# Substitutions in a minibinder against a DUF1566 domain protein

The target is a DUF1566 domain-containing protein from Betaproteobacteria.

Target sequence: MTTITLDAVKAEQQRLANMIAALEAQALVQTFSLPATEITLQPGEHYAGIILGKDGEPDYRLILLPGEAGNVTWAQACEWATTAGGELPSRREQSLLFANLRDQFQPRWYWSGEQLATDSDFAWYQLFLNGNQDNNYKSYEGRARAVRRSVIH

Starting binder sequence: SEALKKLFWSKFDEFQKQFSGLKALNIRLRASGEITDQAKIELIKELLRQIDLGITDLIEYYEQGDAIKVKQTIAKIEALIKETFNTLTS

All structures and changes in binding described here come from computation, not from measurement.

## Design 1: leucine 48 to lysine

Leu48, in the binder's second helix, only grazes the target's Tyr137 and Tyr140. Changing it to lysine greatly reduces predicted binding relative to the starting design, which remains the current lead. The complex has no reliable modelled arrangement, so contacts cannot explain the loss. A charge may be poorly tolerated at this hydrophobic position.

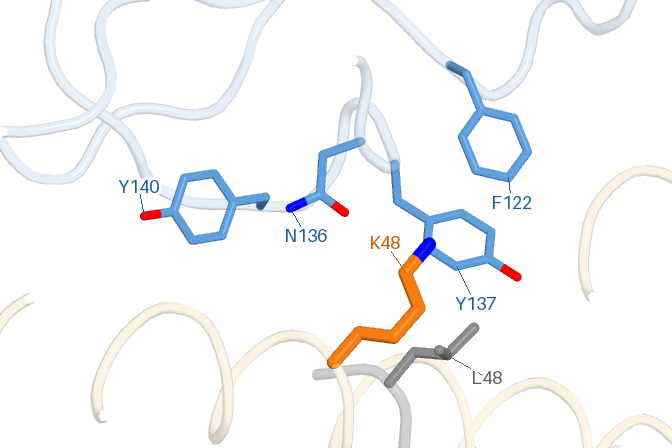
Leucine 48 to lysine beside Phe122, Asn136, Tyr137 and Tyr140, with the old side chain gray, the new one orange and target residues blue. Here and below, any dashes link polar atoms that lie close in one sampled model; a bond that most other predictions lack is treated as absent in the text.

## Design 2: asparagine 26 to lysine

In the binder's first helix, Asn26 hydrogen-bonds to the target's Tyr137. With lysine here, the design ranks far lower. Lys26 keeps that bond, packs against the ring and forms a salt bridge with target Asp119. However, binder Arg30 loses its bridge to target Asp121, and binder Lys45 its hydrogen bond to target Ser139. The added cation may compete with Arg30 for the same acidic loop.

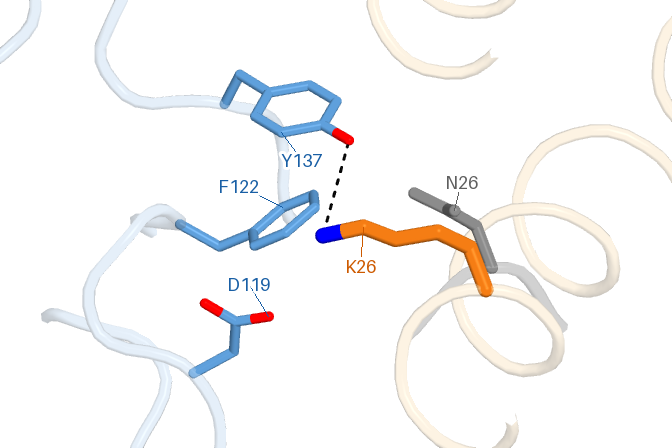
Asparagine 26 to lysine, with target Asp119, Phe122 and Tyr137.

## Design 3: arginine 30 to proline

Arg30, on the first helix, forms salt bridges with the target's Asp119 and Asp121. Proline in its place is predicted to impair binding severely. Pro30 makes no lasting target contact, and the packing shifts as far away as binder Phe12, which leaves target Leu129. Losing the charge pairing is the likely cause, perhaps compounded by proline's tendency to distort helices.

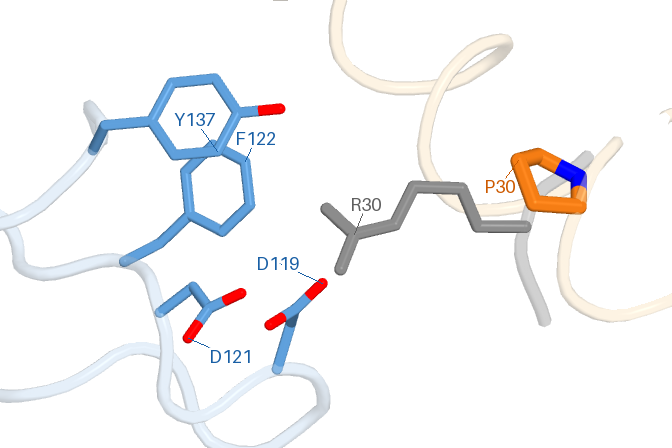
Arginine 30 to proline, with target Asp119, Asp121, Phe122 and Tyr137.

## Design 4: glutamate 60 to lysine, glutamate 63 to arginine

Both glutamates lie on the second helix near the target's Arg108, which Glu60 brushes and Glu63 holds in a salt bridge. With the pair replaced, the modelled interaction gets much weaker. Lys60 still only brushes Arg108, while Arg63 rests against target Pro107. The lost bridge and repulsion between positive charges probably both matter, though the substitutions cannot be judged separately.

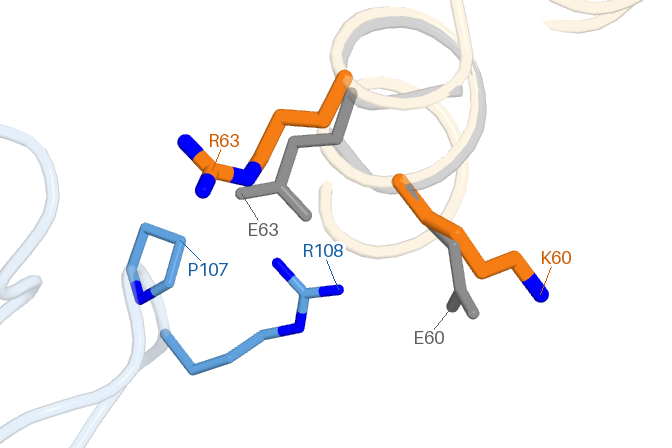
Glutamate 60 to lysine and glutamate 63 to arginine, with target Pro107 and Arg108.

## Design 5: phenylalanine 19 to leucine, isoleucine 27 to tryptophan

On the first helix, Phe19 lightly contacts the target's Tyr125 and Asn136, and Ile27 packs against its Phe122. The doubly substituted design is a far poorer predicted binder. Its placement on the target is too uncertain to show new contacts. Tryptophan may be too bulky, or leucine may support the helix bundle less well than phenylalanine.

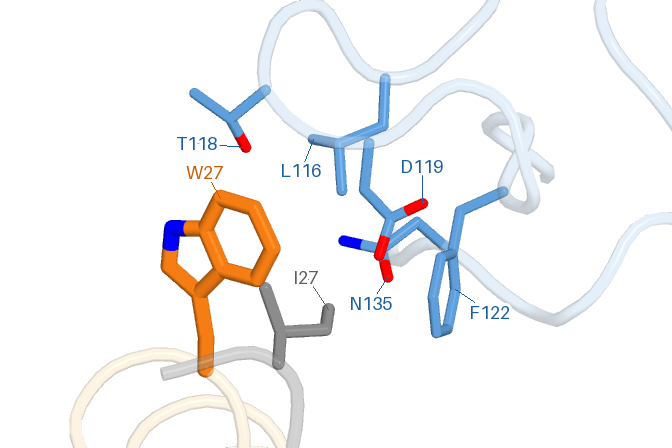
Isoleucine 27 to tryptophan, with target Leu116, Thr118, Asp119, Phe122 and Asn135.

## Design 6: aspartate 52 to glutamine

Asp52, on the second helix, hydrogen-bonds to the target's Asn136 and lies against its Tyr140. Glutamine improves predicted binding, and this design becomes the current lead. Gln52 keeps the Asn136 bond and both packs against and hydrogen-bonds to target Tyr125. Binder Arg30 also gains a hydrogen bond to target Tyr137. A longer, neutral side chain that can donate and accept hydrogen bonds plausibly suits these aromatic and polar surroundings better than a short carboxylate.

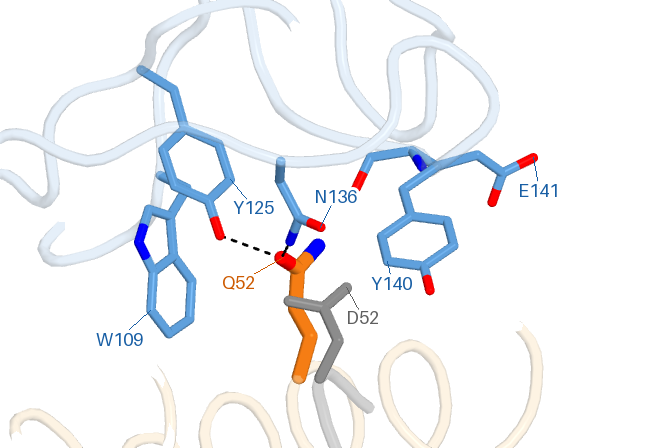
Aspartate 52 to glutamine, with target Trp109, Tyr125, Asn136, Tyr140 and Glu141.

## Design 7: lysine 23 to histidine, glutamine 52 to isoleucine

Lys23, on the first helix, forms a salt bridge with the target's Asp134 and a hydrogen bond to the backbone of its Asn135. Gln52 bonds to target Tyr125 and Asn136. Replacing both ranks far below the current lead. His23 keeps the backbone bond and adds contacts with target Phe122 and Asn135, but the salt bridge is gone. Ile52 packs against target Trp109 and Tyr140, and its side chain cannot hydrogen-bond. The new packing apparently fails to repay the lost polar contacts, although either substitution could dominate.

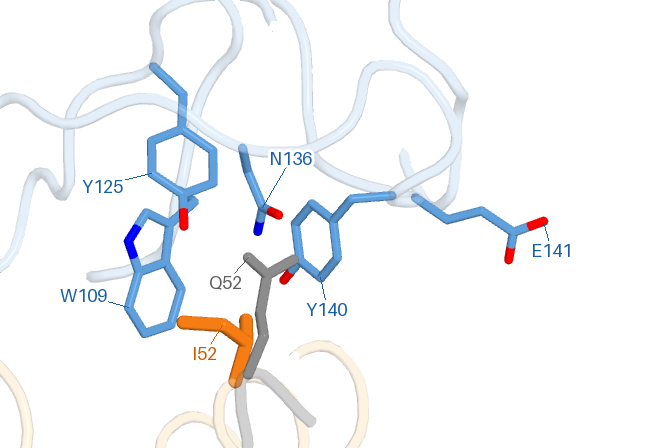
Glutamine 52 to isoleucine, with target Trp109, Tyr125, Asn136, Tyr140 and Glu141.

## Design 8: glutamine 52 to arginine, glutamate 63 to lysine

In the current lead, Gln52 bonds to the target's Tyr125 and Asn136, and Glu63 pairs with its Arg108. Predicted binding falls sharply with these substitutions. Arg52 packs against target Trp109 and Tyr125 and reaches the backbone of Glu141, but gives up glutamine's hydrogen bonds. Lys63 sits against target Pro107, while binder Glu60 takes over the bridge to Arg108. As in design 4, a cation at position 63 is suspect but not tested alone.

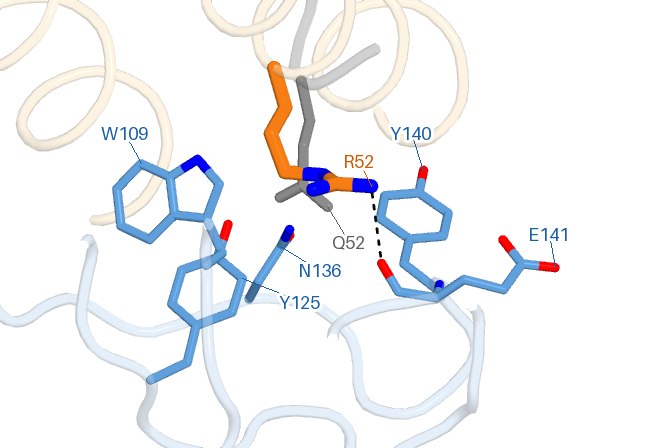
Glutamine 52 to arginine, with target Trp109, Tyr125, Asn136, Tyr140 and Glu141.

## Design 9: phenylalanine 19 to serine, arginine 30 to histidine

Phe19 skims the target's Tyr125 and Asn136, while Arg30 engages its Asp119, Asp121 and Tyr137. This pair of substitutions gives a much poorer predicted binder. Neither new residue holds a steady target contact, and binder Gln52 loses its bond to target Asn136. Histidine, shorter and mostly uncharged, probably cannot stand in for arginine, though removing the Phe19 ring may also contribute.

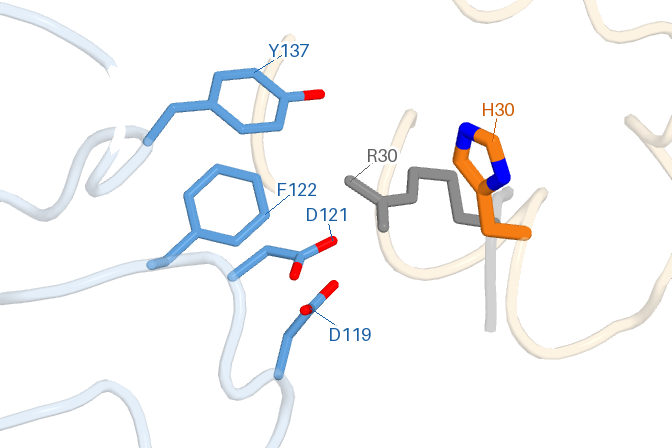
Arginine 30 to histidine, with target Asp119, Asp121, Phe122 and Tyr137.

## Design 10: phenylalanine 8 to tyrosine

Phe8, early in the first helix, packs against the target's Leu129. Tyrosine makes the modelled interaction much weaker. Tyr8 hardly reaches Leu129, binder Gln16 stops packing against target Asn132, and binder Arg30 loses its bond to target Tyr137. The added hydroxyl may fit poorly in this nonpolar contact and nudge the whole helix.

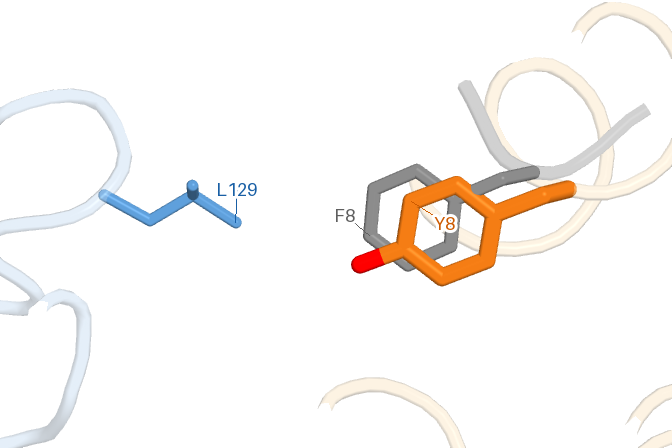
Phenylalanine 8 to tyrosine, with target Leu129.

## Design 11: glutamine 52 to aspartate, threonine 56 to glutamate

Gln52 bonds to the target's Tyr125 and Asn136 and packs against Tyr125. Thr56, a helical turn away, has only marginal contact with target Arg108 and Trp109. Together the substitutions reduce predicted binding. Asp52 retains the hydrogen bonds but packs against target Tyr140 instead of Tyr125. Glu56 lies against Arg108 and Trp109 and bonds to Tyr140, while binder Gln16 loses its bond to target Asn130. Undoing the substitution from design 6 could account for the decline, leaving the effect of Glu56 unresolved.

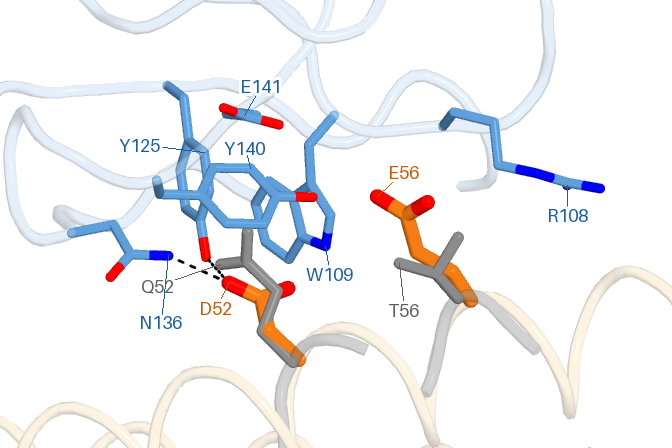
Glutamine 52 to aspartate and threonine 56 to glutamate, with target Arg108, Trp109, Tyr125, Asn136, Tyr140 and Glu141.

## Design 12: leucine 48 to lysine

This substitution now goes into the lead carrying Gln52, where Leu48 still just grazes the target's Tyr137 and Tyr140. The design ranks far lower. Again no dependable arrangement emerges, which suggests that leucine matters more than its slight contact implies, possibly by stabilizing the binder's fold.

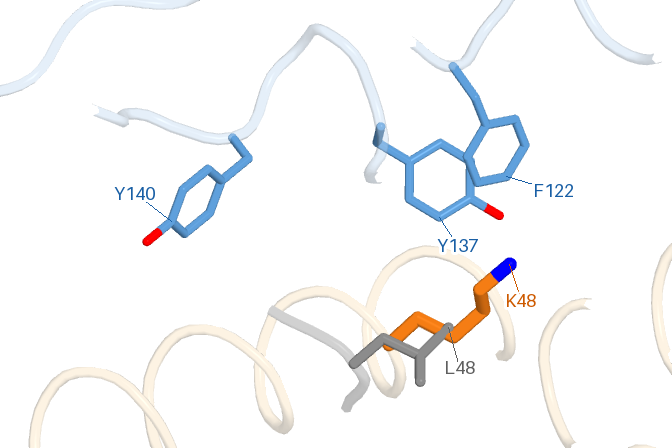
Leucine 48 to lysine, with target Phe122, Tyr137 and Tyr140.

## Design 13: glutamate 60 to aspartate

Glu60 makes only glancing contact with the target's Arg108. Shortening it to aspartate leaves predicted binding essentially unchanged, and the substitution is not kept. Asp60 does form a salt bridge with Arg108. It may add little because binder Glu63 already pairs with that arginine.

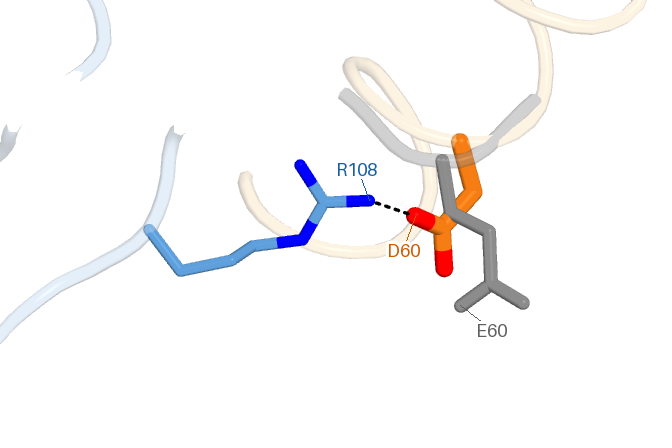
Glutamate 60 to aspartate, with target Arg108.

## Design 14: arginine 30 to leucine

Arg30 bridges to the target's Asp119 and Asp121 and hydrogen-bonds to its Tyr137. Leucine is predicted to impair binding greatly. Leu30 retains only a faint contact with Tyr137. Since leucine suits helices well, the common problem with proline, histidine and leucine here is probably the missing long, positive side chain.

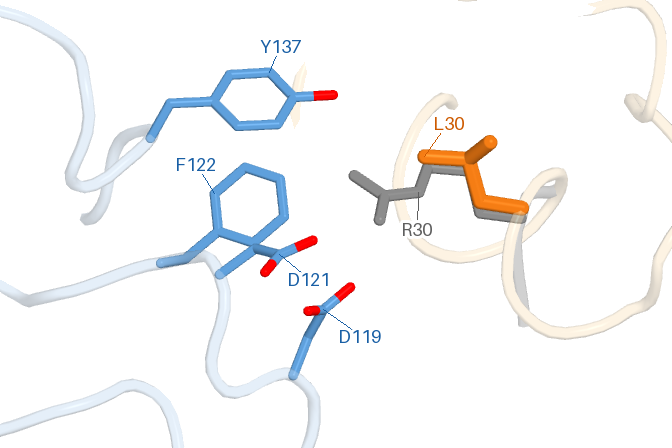
Arginine 30 to leucine, with target Asp119, Asp121, Phe122 and Tyr137.

## Design 15: isoleucine 55 to leucine, threonine 56 to aspartate

On the second helix, Ile55 packs against the target's Trp109, and Thr56 brushes Trp109 and Arg108. With both replaced, the modelled interaction gets stronger, making this the current lead. Leu55 and Asp56 each pack against Trp109, and Asp56 hydrogen-bonds to target Tyr140. Binder Phe12 now reaches Trp109 too, and binder Gln16 and Lys23 gain bonds to target Asn132 and Tyr125, respectively. Binder Lys45 lets go of target Ser139 and Tyr140.

A closer fit around Trp109 may explain the gain, but neither substitution is isolated. Glu56 also bonds to Tyr140 in the lower-ranking design 11, so that bond is no guarantee.

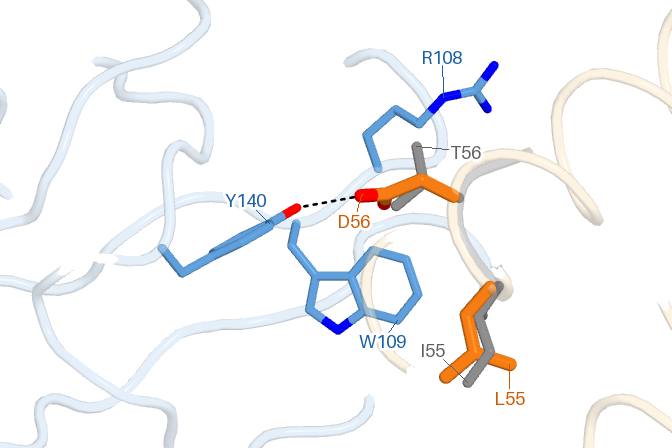
Isoleucine 55 to leucine and threonine 56 to aspartate, with target Arg108, Trp109 and Tyr140.

## Design 16: phenylalanine 12 to methionine, glutamine 16 to glutamate

On the first helix, Phe12 packs against the target's Trp109, Leu127 and Leu129. Gln16 bonds to target Asn130 and Asn132 and packs against the latter. Predicted binding is about the same after both substitutions, so the current lead stands. Met12 contacts the hydrophobic patch only lightly, while Glu16 preserves the hydrogen bonds. The contacts do not explain why looser packing costs so little, and opposing effects remain possible.

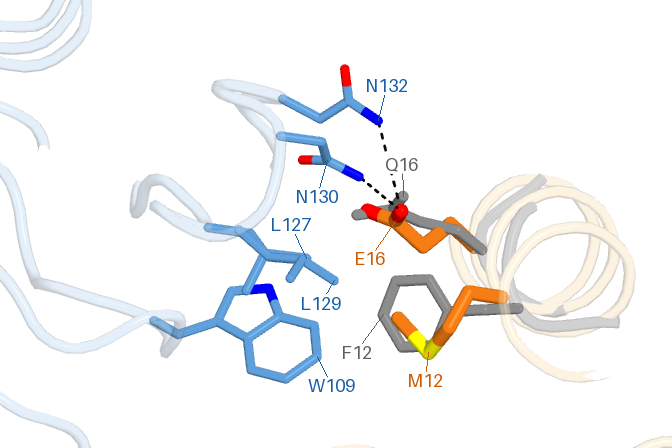
Phenylalanine 12 to methionine and glutamine 16 to glutamate, with target Trp109, Leu127, Leu129, Asn130 and Asn132.

## The final design

Design 15 is the best overall, carrying aspartate 52 to glutamine, isoleucine 55 to leucine and threonine 56 to aspartate. It is a far better predicted binder than the starting design, and its interface is modelled with confidence.

Final binder sequence: SEALKKLFWSKFDEFQKQFSGLKALNIRLRASGEITDQAKIELIKELLRQIQLGLDDLIEYYEQGDAIKVKQTIAKIEALIKETFNTLTS

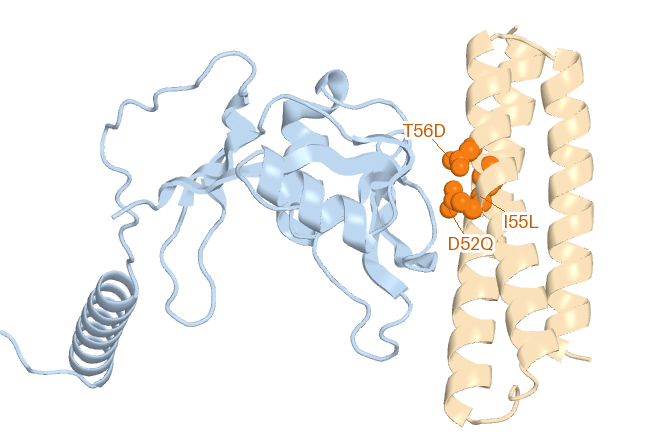
The final complex, with the target pale blue, the binder pale orange and side chains that differ from the start as orange spheres.

## What this target wants from a binder

The predictions favor nonpolar cover for the target's Trp109, Leu127 and Leu129, supplied by binder Phe8, Trp9, Phe12, Leu55 and Ile59. Binder Ile27 covers target Leu116 and Phe122. Among the target's tyrosines and asparagines, they favor neutral, hydrogen-bonding glutamine at binder position 52, with the Leu55 and Asp56 pair nearby. Binder Gln16, Ser20 and Asn26 extend the polar contacts.

Charges are best matched locally. The clearest case is binder Arg30 facing target Asp119 and Asp121. Binder Lys23 opposite target Asp134, and binder Glu63 opposite target Arg108, also appear worth keeping, though they are only changed in paired substitutions.

The predictions argue against replacing binder Arg30, placing lysine at 26 or 48, or adding a hydroxyl to Phe8. With less certainty, they disfavor cations facing target Arg108, tryptophan at binder position 27 and smaller residues at 19. Binder position 60 tolerates either acid, and methionine at 12 with glutamate at 16 is tolerated without a predicted gain.